Interviewer: The target is the ferredoxin subunit of a bacterial methanesulfonate monooxygenase.

Its sequence: MSWTYLCDAADVAPNSLKLVDANDIRVVVANYGSGFRAIPPICPHMEEPLDESGVIANCVLTCTKHLWAWNLISLELLGETEKPLKTYELKEEDGKLLAFIAEELTYDFEEEDDMDDDFFSKS

The starting antibody Fv, numbered sequentially along each chain: VH: QVQLVQSGAEVKKPGASVKVSCKASGYTFTKYYMHWVRQAPGQGLEWMGYIRPSDGLTKYNEKFKGKATMTSDTSASTAYMELSSLRSDDTAVYYCARRSRGDAYFAYWGQGTTVTVSS VL: DIVMTQSPSTLSASVGDRVTITCKASQSVFRVLAWYQQKPGKAPKLLISDASTLMSGVPSRFSGSGSGTEFTLTISSLQPDDFATYFCQQLLGIPRTFGQGTKLEIK

Predicted starting complex, target first:
Amino acid sequence: MSWTYLCDAADVAPNSLKLVDANDIRVVVANYGSGFRAIPPICPHMEEPLDESGVIANCVLTCTKHLWAWNLISLELLGETEKPLKTYELKEEDGKLLAFIAEELTYDFEEEDDMDDDFFSKS
Amino acid sequence: QVQLVQSGAEVKKPGASVKVSCKASGYTFTKYYMHWVRQAPGQGLEWMGYIRPSDGLTKYNEKFKGKATMTSDTSASTAYMELSSLRSDDTAVYYCARRSRGDAYFAYWGQGTTVTVSS
Amino acid sequence: DIVMTQSPSTLSASVGDRVTITCKASQSVFRVLAWYQQKPGKAPKLLISDASTLMSGVPSRFSGSGSGTEFTLTISSLQPDDFATYFCQQLLGIPRTFGQGTKLEIK
């Protein structure tokens, strides 16, 4: 458990997400314009990669697959969102972003949704 | 297979109320929000809001606050929408809809309930 | 509210024609856009999700494109079964909003 280098702050444009490797732990860095968050790389709803499906606008991260959304300042759950976004403690030193990683943050996913109801709609 | 079966057409006078039902089958009713969409004659579609059947939480489009009341009965796997103080411009087809399992888009629709308000 | 504007409102075309319907959003919805087909007396049918992903059972002559504020639905070779009204929908914002519709008439 230690402060781990993620990336330079300048490497993450405003309103963008960057996937980084931090000592064999994958972390997404979110720049919401007025600040940064370090988060697990997948949406807490389902195993959707946030660096691909996530969008940031007005300090809100939205996973575009099922439209779960979180305010990145307050971490408030928005819309139909039912699980909180886990975060690593983050600091900026000399233009570098570091996260305190005691362990890899993961989500528990419930048993699959009714696969049969979507299976017939996708033929 | 997912099915949404709505109650039959209603003809009402102004000032009355109507309660439309949407009976769900083929999935766990409490796992998905139920959305309501309206379509006035010859017009486009309007999203009215949703209910979360697990605890009854609702979200309304501001246009329909005070007009629509959404409820559900989890033991009957049925969602309801009540329209109050009916006016002629409430004449429309009302649909219930559910998202697909894999994304947020409305893949499942009820057949629609026509509500006609005439004097 | 995010306003969705479709053009044209009505489109007449012949079997075999290539048809394009446009949907514009009043602000970026990224790729969070659906296309629906609706035939008279029926519920809408979801054709395309996520701007460009064809739903299962939808003929490959249908395609969607665009992101941000401008989107298109294309039918590459119009068939008689394609007579219908088409709606776009954004799902990023609340309220979810639809375009006013495009009625496609077969000549």

Designer: Every structure and binding effect here is computed, not measured.

Interviewer: With H: and L: marking the antibody's heavy and light chains, and target residues unprefixed, would H:Y33→F be worth keeping?

Designer: Yes, predicted binding improves. This CDR-H1 tyrosine rests against E80 and hydrogen-bonds to its backbone and to E82. Phenylalanine gives up those bonds and lies against both glutamates, while H:T28 loses its bond to D114 and H:R101 leaves M115. The ring apparently matters more than the hydroxyl. This becomes the parent sequence.

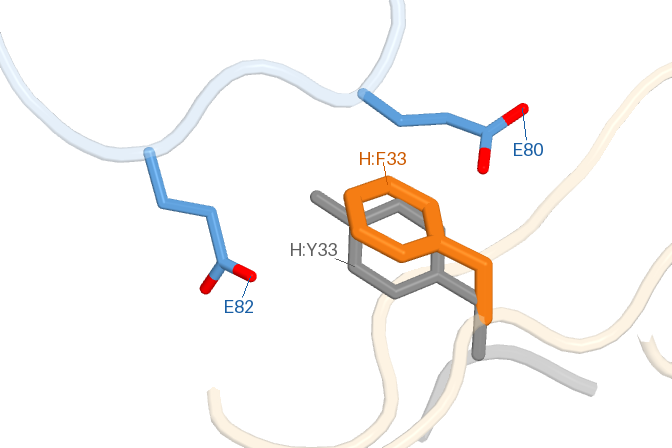
H:Y33→F beside E80 and E82, with the old side chain gray, the new one orange and target residues blue. Dashes in these pictures mark polar contacts in a single prediction; the text counts only contacts that most of the models share.

Interviewer: Is the variant with H:K31→N and L:L91→V a stronger binder?

Designer: No, it is predicted to be far weaker. H:K31 forms salt bridges with D113 and D116, and L:L91 in CDR-L3 presses against L67. The variant cannot be placed reliably. Lost charge or shorter hydrophobic reach could each be responsible.

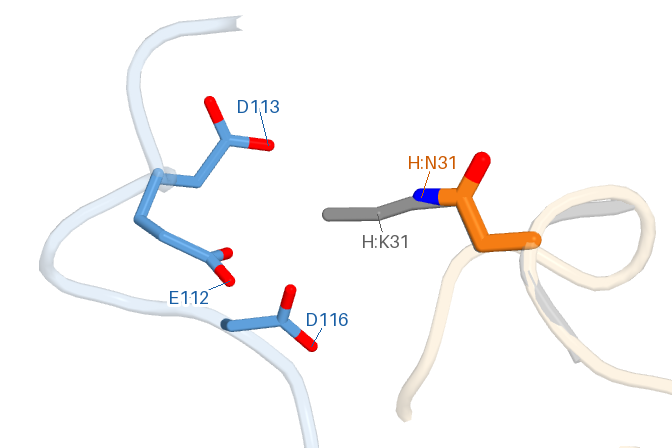
H:K31→N overlaid on the parent's pose, near E112, D113 and D116.

Interviewer: Can L:S56→Q be regarded as beneficial?

Designer: No, it looks inconsequential in the model. The CDR-L2 serine only grazes S123, and glutamine finds no lasting partner, suggesting a peripheral position. The salt bridge from L:R96 to E80 also disappears, without evident cost. The parent sequence stays.

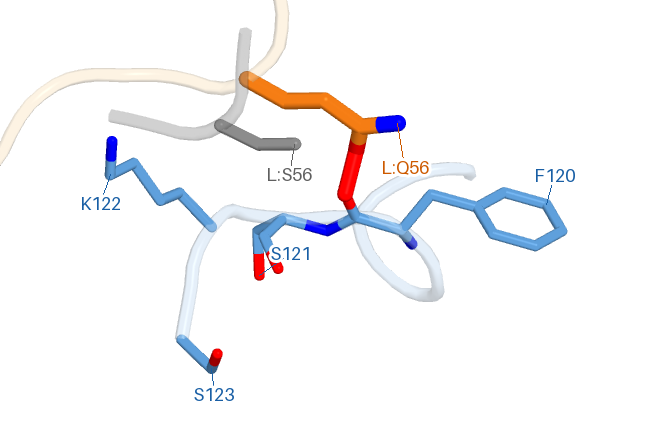
L:S56→Q near target residues F120 to S123.

Interviewer: Tell me whether H:A104→D leaves binding better or worse.

Designer: Far worse, by prediction. This CDR-H3 alanine nestles against H66 and L67. Aspartate keeps only the L67 contact and brings a negative charge close to E80, so repulsion is the likely cause.

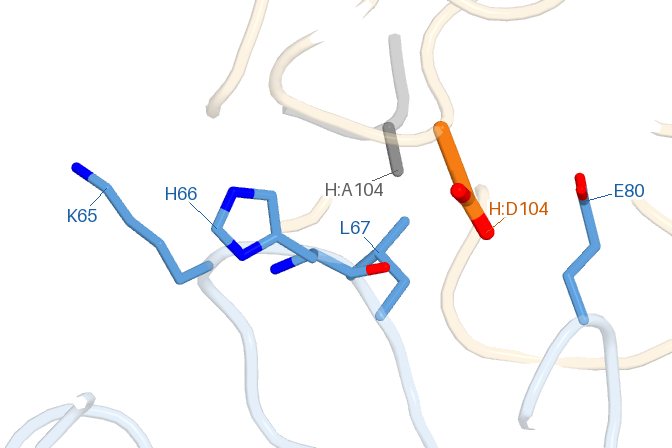
H:A104→D among K65, H66, L67 and E80.

Interviewer: Is H:G102→D together with L:R31→T likely to gain or lose affinity?

Designer: Likely neither; predicted affinity holds. H:102 in CDR-H3 bonds to H66 through its backbone, which aspartate does just as glycine does. Neither residue at L:31 in CDR-L1 holds onto the target. The pair is set aside.

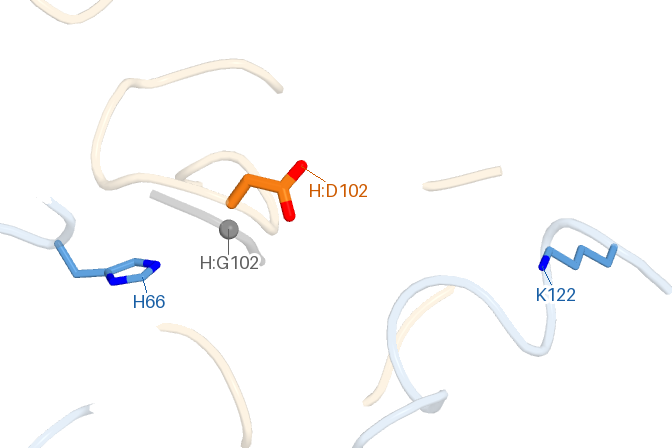
H:G102→D with H66 and K122.

Interviewer: If L:F30→Y were adopted, would it be worth keeping?

Designer: No, computed binding declines. The CDR-L1 phenylalanine covers V55 and A57 on a target strand. Tyrosine trades A57 for I56 and hydrogen-bonds to the I56 backbone. That bond may not repay the altered packing and the cost of taking a hydroxyl out of water.

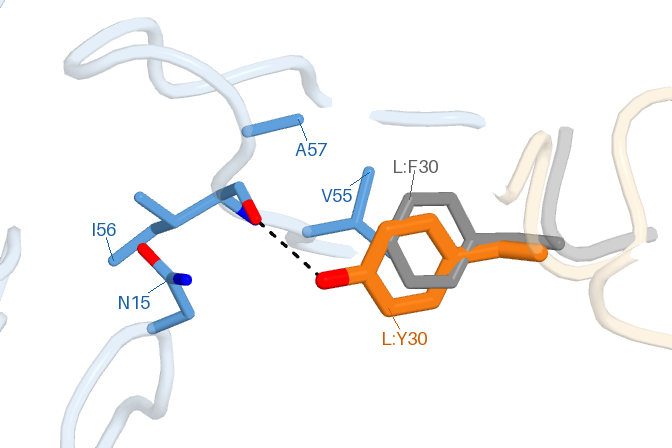
L:F30→Y beside V55, I56 and A57.

Interviewer: Do H:Y27→I and H:Y50→D make a stronger binder?

Designer: No, a weaker one in the model. H:27 in CDR-H1 merely swaps a glancing contact with D117 for one with D116. H:Y50 in CDR-H2 lies over G79 and E80 and bonds to the G79 backbone. Aspartate loses G79 and sets like charge against E80, which also loses its bond to H:H35. That makes H:Y50→D the likelier culprit, though this step doesn't isolate it.

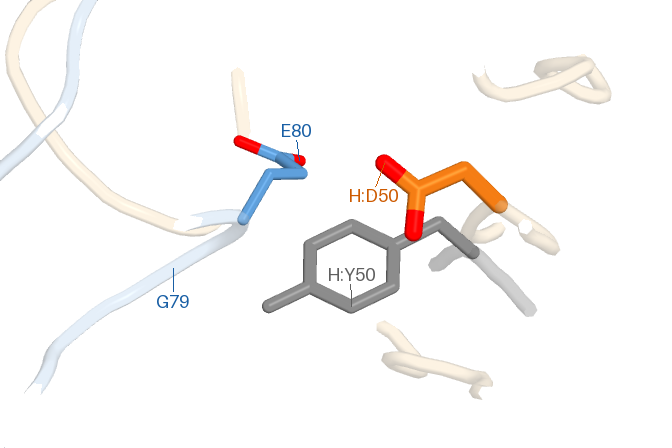
H:Y50→D next to G79 and E80.

Interviewer: Does H:S100→I benefit engagement of the target?

Designer: No, it is predicted to be detrimental. The CDR-H3 serine has no consistent partner, whereas isoleucine leans on D118. A branched, nonpolar side chain is probably a poor neighbor for a carboxylate that prefers water.

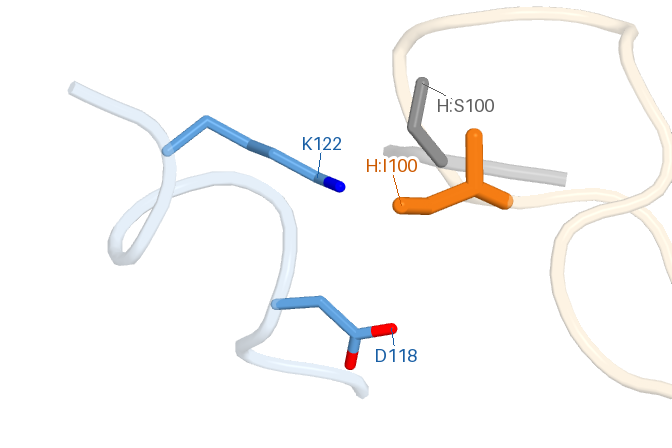
H:S100→I near D118 and K122.

Interviewer: With H:Y108→R and L:F30→Y, is binding better or worse than the parent's?

Designer: Worse, as modelled. H:Y108 in CDR-H3 has no stable contact here, and arginine only brushes D117. At L:30, tyrosine keeps V55 but loses A57. The antibody shifts, with H:R99 meeting H66 and H:R101 leaving D118. L:F30→Y is unfavorable alone, so it may account for the decline.

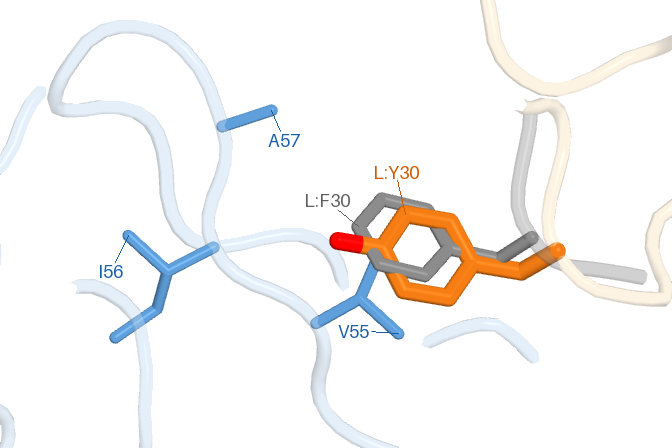
L:F30→Y with V55, I56 and A57.

Interviewer: Assess whether H:S100→H is likely to gain or lose affinity.

Designer: Probably neither; affinity is expected to hold, and the parent sequence stays. Histidine reaches D118, which serine does not, and the pose moves. Being polar, it may suit that aspartate better than isoleucine does, but the added contact brings no clear gain.

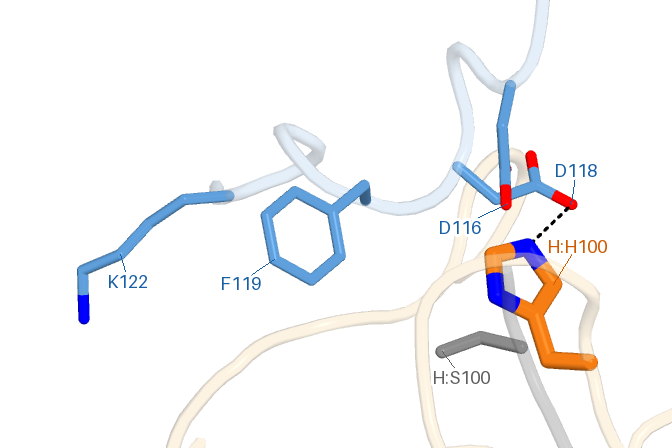
H:S100→H among D116, D118, F119 and K122.

Interviewer: Would H:F33→A be a replacement worth keeping?

Designer: No, predicted binding falls sharply, and no dependable pose emerges. A methyl group presumably cannot fill the space where the ring meets E80 and E82.

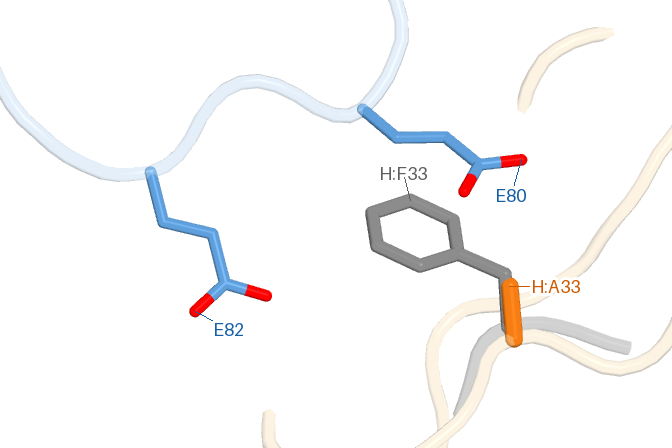
H:F33→A beside E80 and E82.

Interviewer: Is the H:Y32→R variant a stronger binder?

Designer: Yes, stronger by prediction. This CDR-H1 tyrosine skims D117 and D118, while arginine forms salt bridges with D116 and D118. Elsewhere, H:H35 settles against E80, and H:R99 gains L67 and a bond to the H66 backbone. The benefit could come from matching the acidic stretch, from those other contacts, or both. This is the new parent sequence.

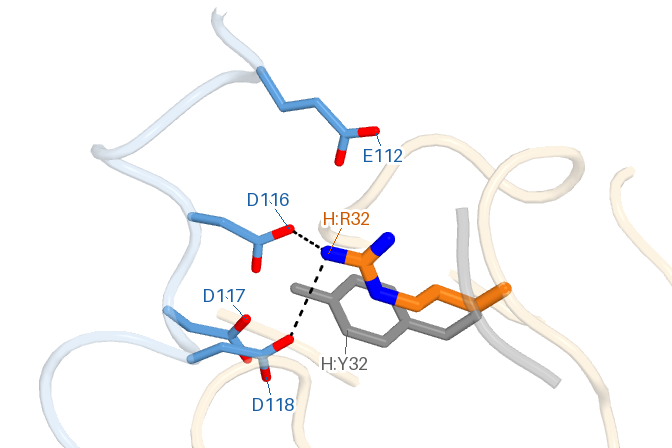
H:Y32→R with E112, D116, D117 and D118.

Interviewer: Can H:R32→Y with H:R99→S be considered beneficial?

Designer: No, the pair is computed to be severely detrimental. Tyrosine gives up the bridges to D116 and D118 and scarcely reaches D114. In CDR-H3, serine loses everything H:R99 provides: the H66 backbone bond, packing against L67 and E80, and a salt bridge to E80. Both losses probably contribute.

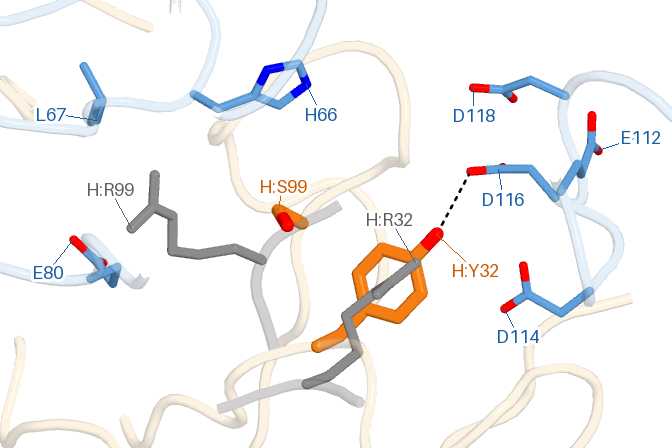
H:R32→Y and H:R99→S with H66, L67, E80, D116 and D118.

Interviewer: Tell me whether H:F33→R with L:L91→I binds better or worse.

Designer: Far worse in the prediction, which yields no trustworthy pose. The parent has a ring against E80 and E82 and a leucine against L67. Arginine might seem suited to glutamates, but shape may matter more there. Isoleucine's different branching could also be at fault.

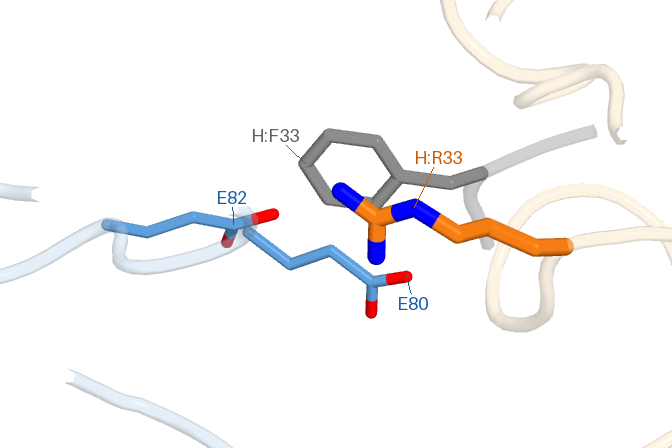
H:F33→R near E80 and E82.

Interviewer: Should H:R32→H with H:G102→D gain or lose affinity?

Designer: It is expected to gain, and both replacements enter the parent sequence. Histidine drops the salt bridges to D116 and D118, keeping only a faint touch on D116. Aspartate preserves the backbone bond to H66, and H:R101 gains a bond to the D114 backbone. These contacts don't readily explain the improvement, and neither replacement can be credited alone.

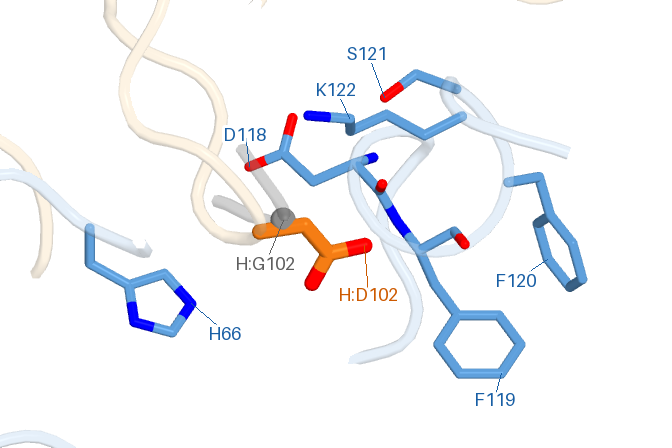
H:G102→D with H66 and target residues D118 to K122.

Interviewer: If L:Q27→N and L:I94→L were adopted, would they be worth keeping?

Designer: Not especially; modelled binding barely changes, so they are left out. The shorter asparagine in CDR-L1 loses a marginal contact with N58, and leucine in CDR-L3 only grazes G79, where isoleucine sits snugly. H:R101 also loses its D114 bond. These contacts seem to contribute little.

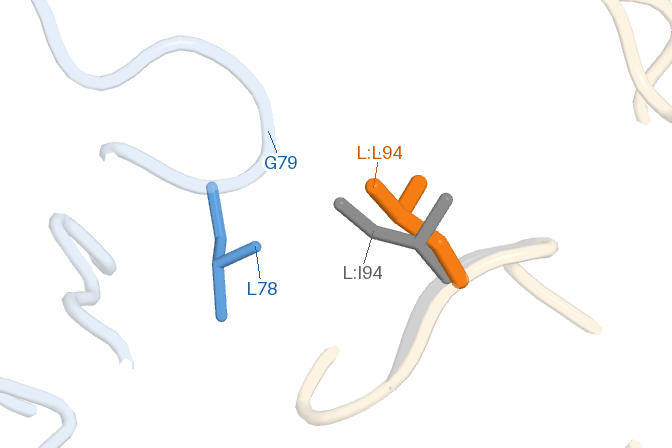
L:I94→L beside L78 and G79.

Interviewer: Which design ranks best overall?

Designer: The one carrying H:Y32→H, H:Y33→F and H:G102→D, which is predicted to bind far better than the start, with a confidently modelled interface.

Its sequence: VH: QVQLVQSGAEVKKPGASVKVSCKASGYTFTKHFMHWVRQAPGQGLEWMGYIRPSDGLTKYNEKFKGKATMTSDTSASTAYMELSSLRSDDTAVYYCARRSRDDAYFAYWGQGTTVTVSS VL: DIVMTQSPSTLSASVGDRVTITCKASQSVFRVLAWYQQKPGKAPKLLISDASTLMSGVPSRFSGSGSGTEFTLTISSLQPDDFATYFCQQLLGIPRTFGQGTKLEIK

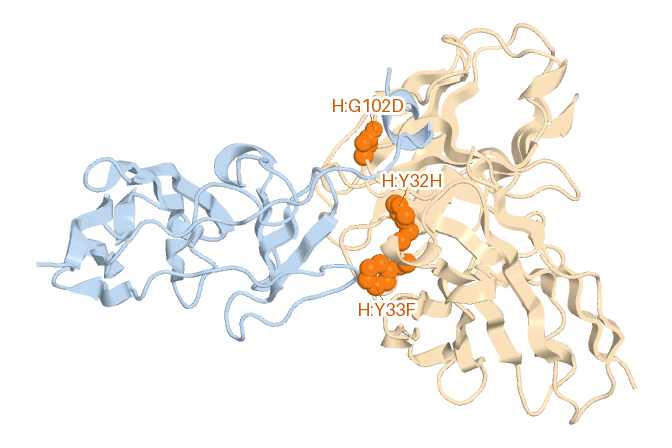
The final complex, with the target pale blue, the antibody pale orange and side chains that differ from the start as orange spheres.

Interviewer: What does this target want from a binder?

Designer: The predictions favor surrounding E80 with aromatic rings at H:F33 and H:Y50, a hydrogen bond from H:H35, and positive charge from H:R99 and L:R96. They favor nonpolar side chains along the target's strands: small H:A104 with L:V32 and L:L91 around L67, L:L92 on T62, and L:F30 on V55 and A57. The acidic stretch from E112 to D118 suits basic H:K31 and H:R101, although H:32 can do without salt bridges, at least alongside H:D102, whose backbone holds H66.

They disfavor negative charge near E80, hydroxyls on the rings at H:33 and L:30, removing the ring at H:33, and isoleucine against D118. An extra hydrogen bond or contact does not by itself improve predicted binding.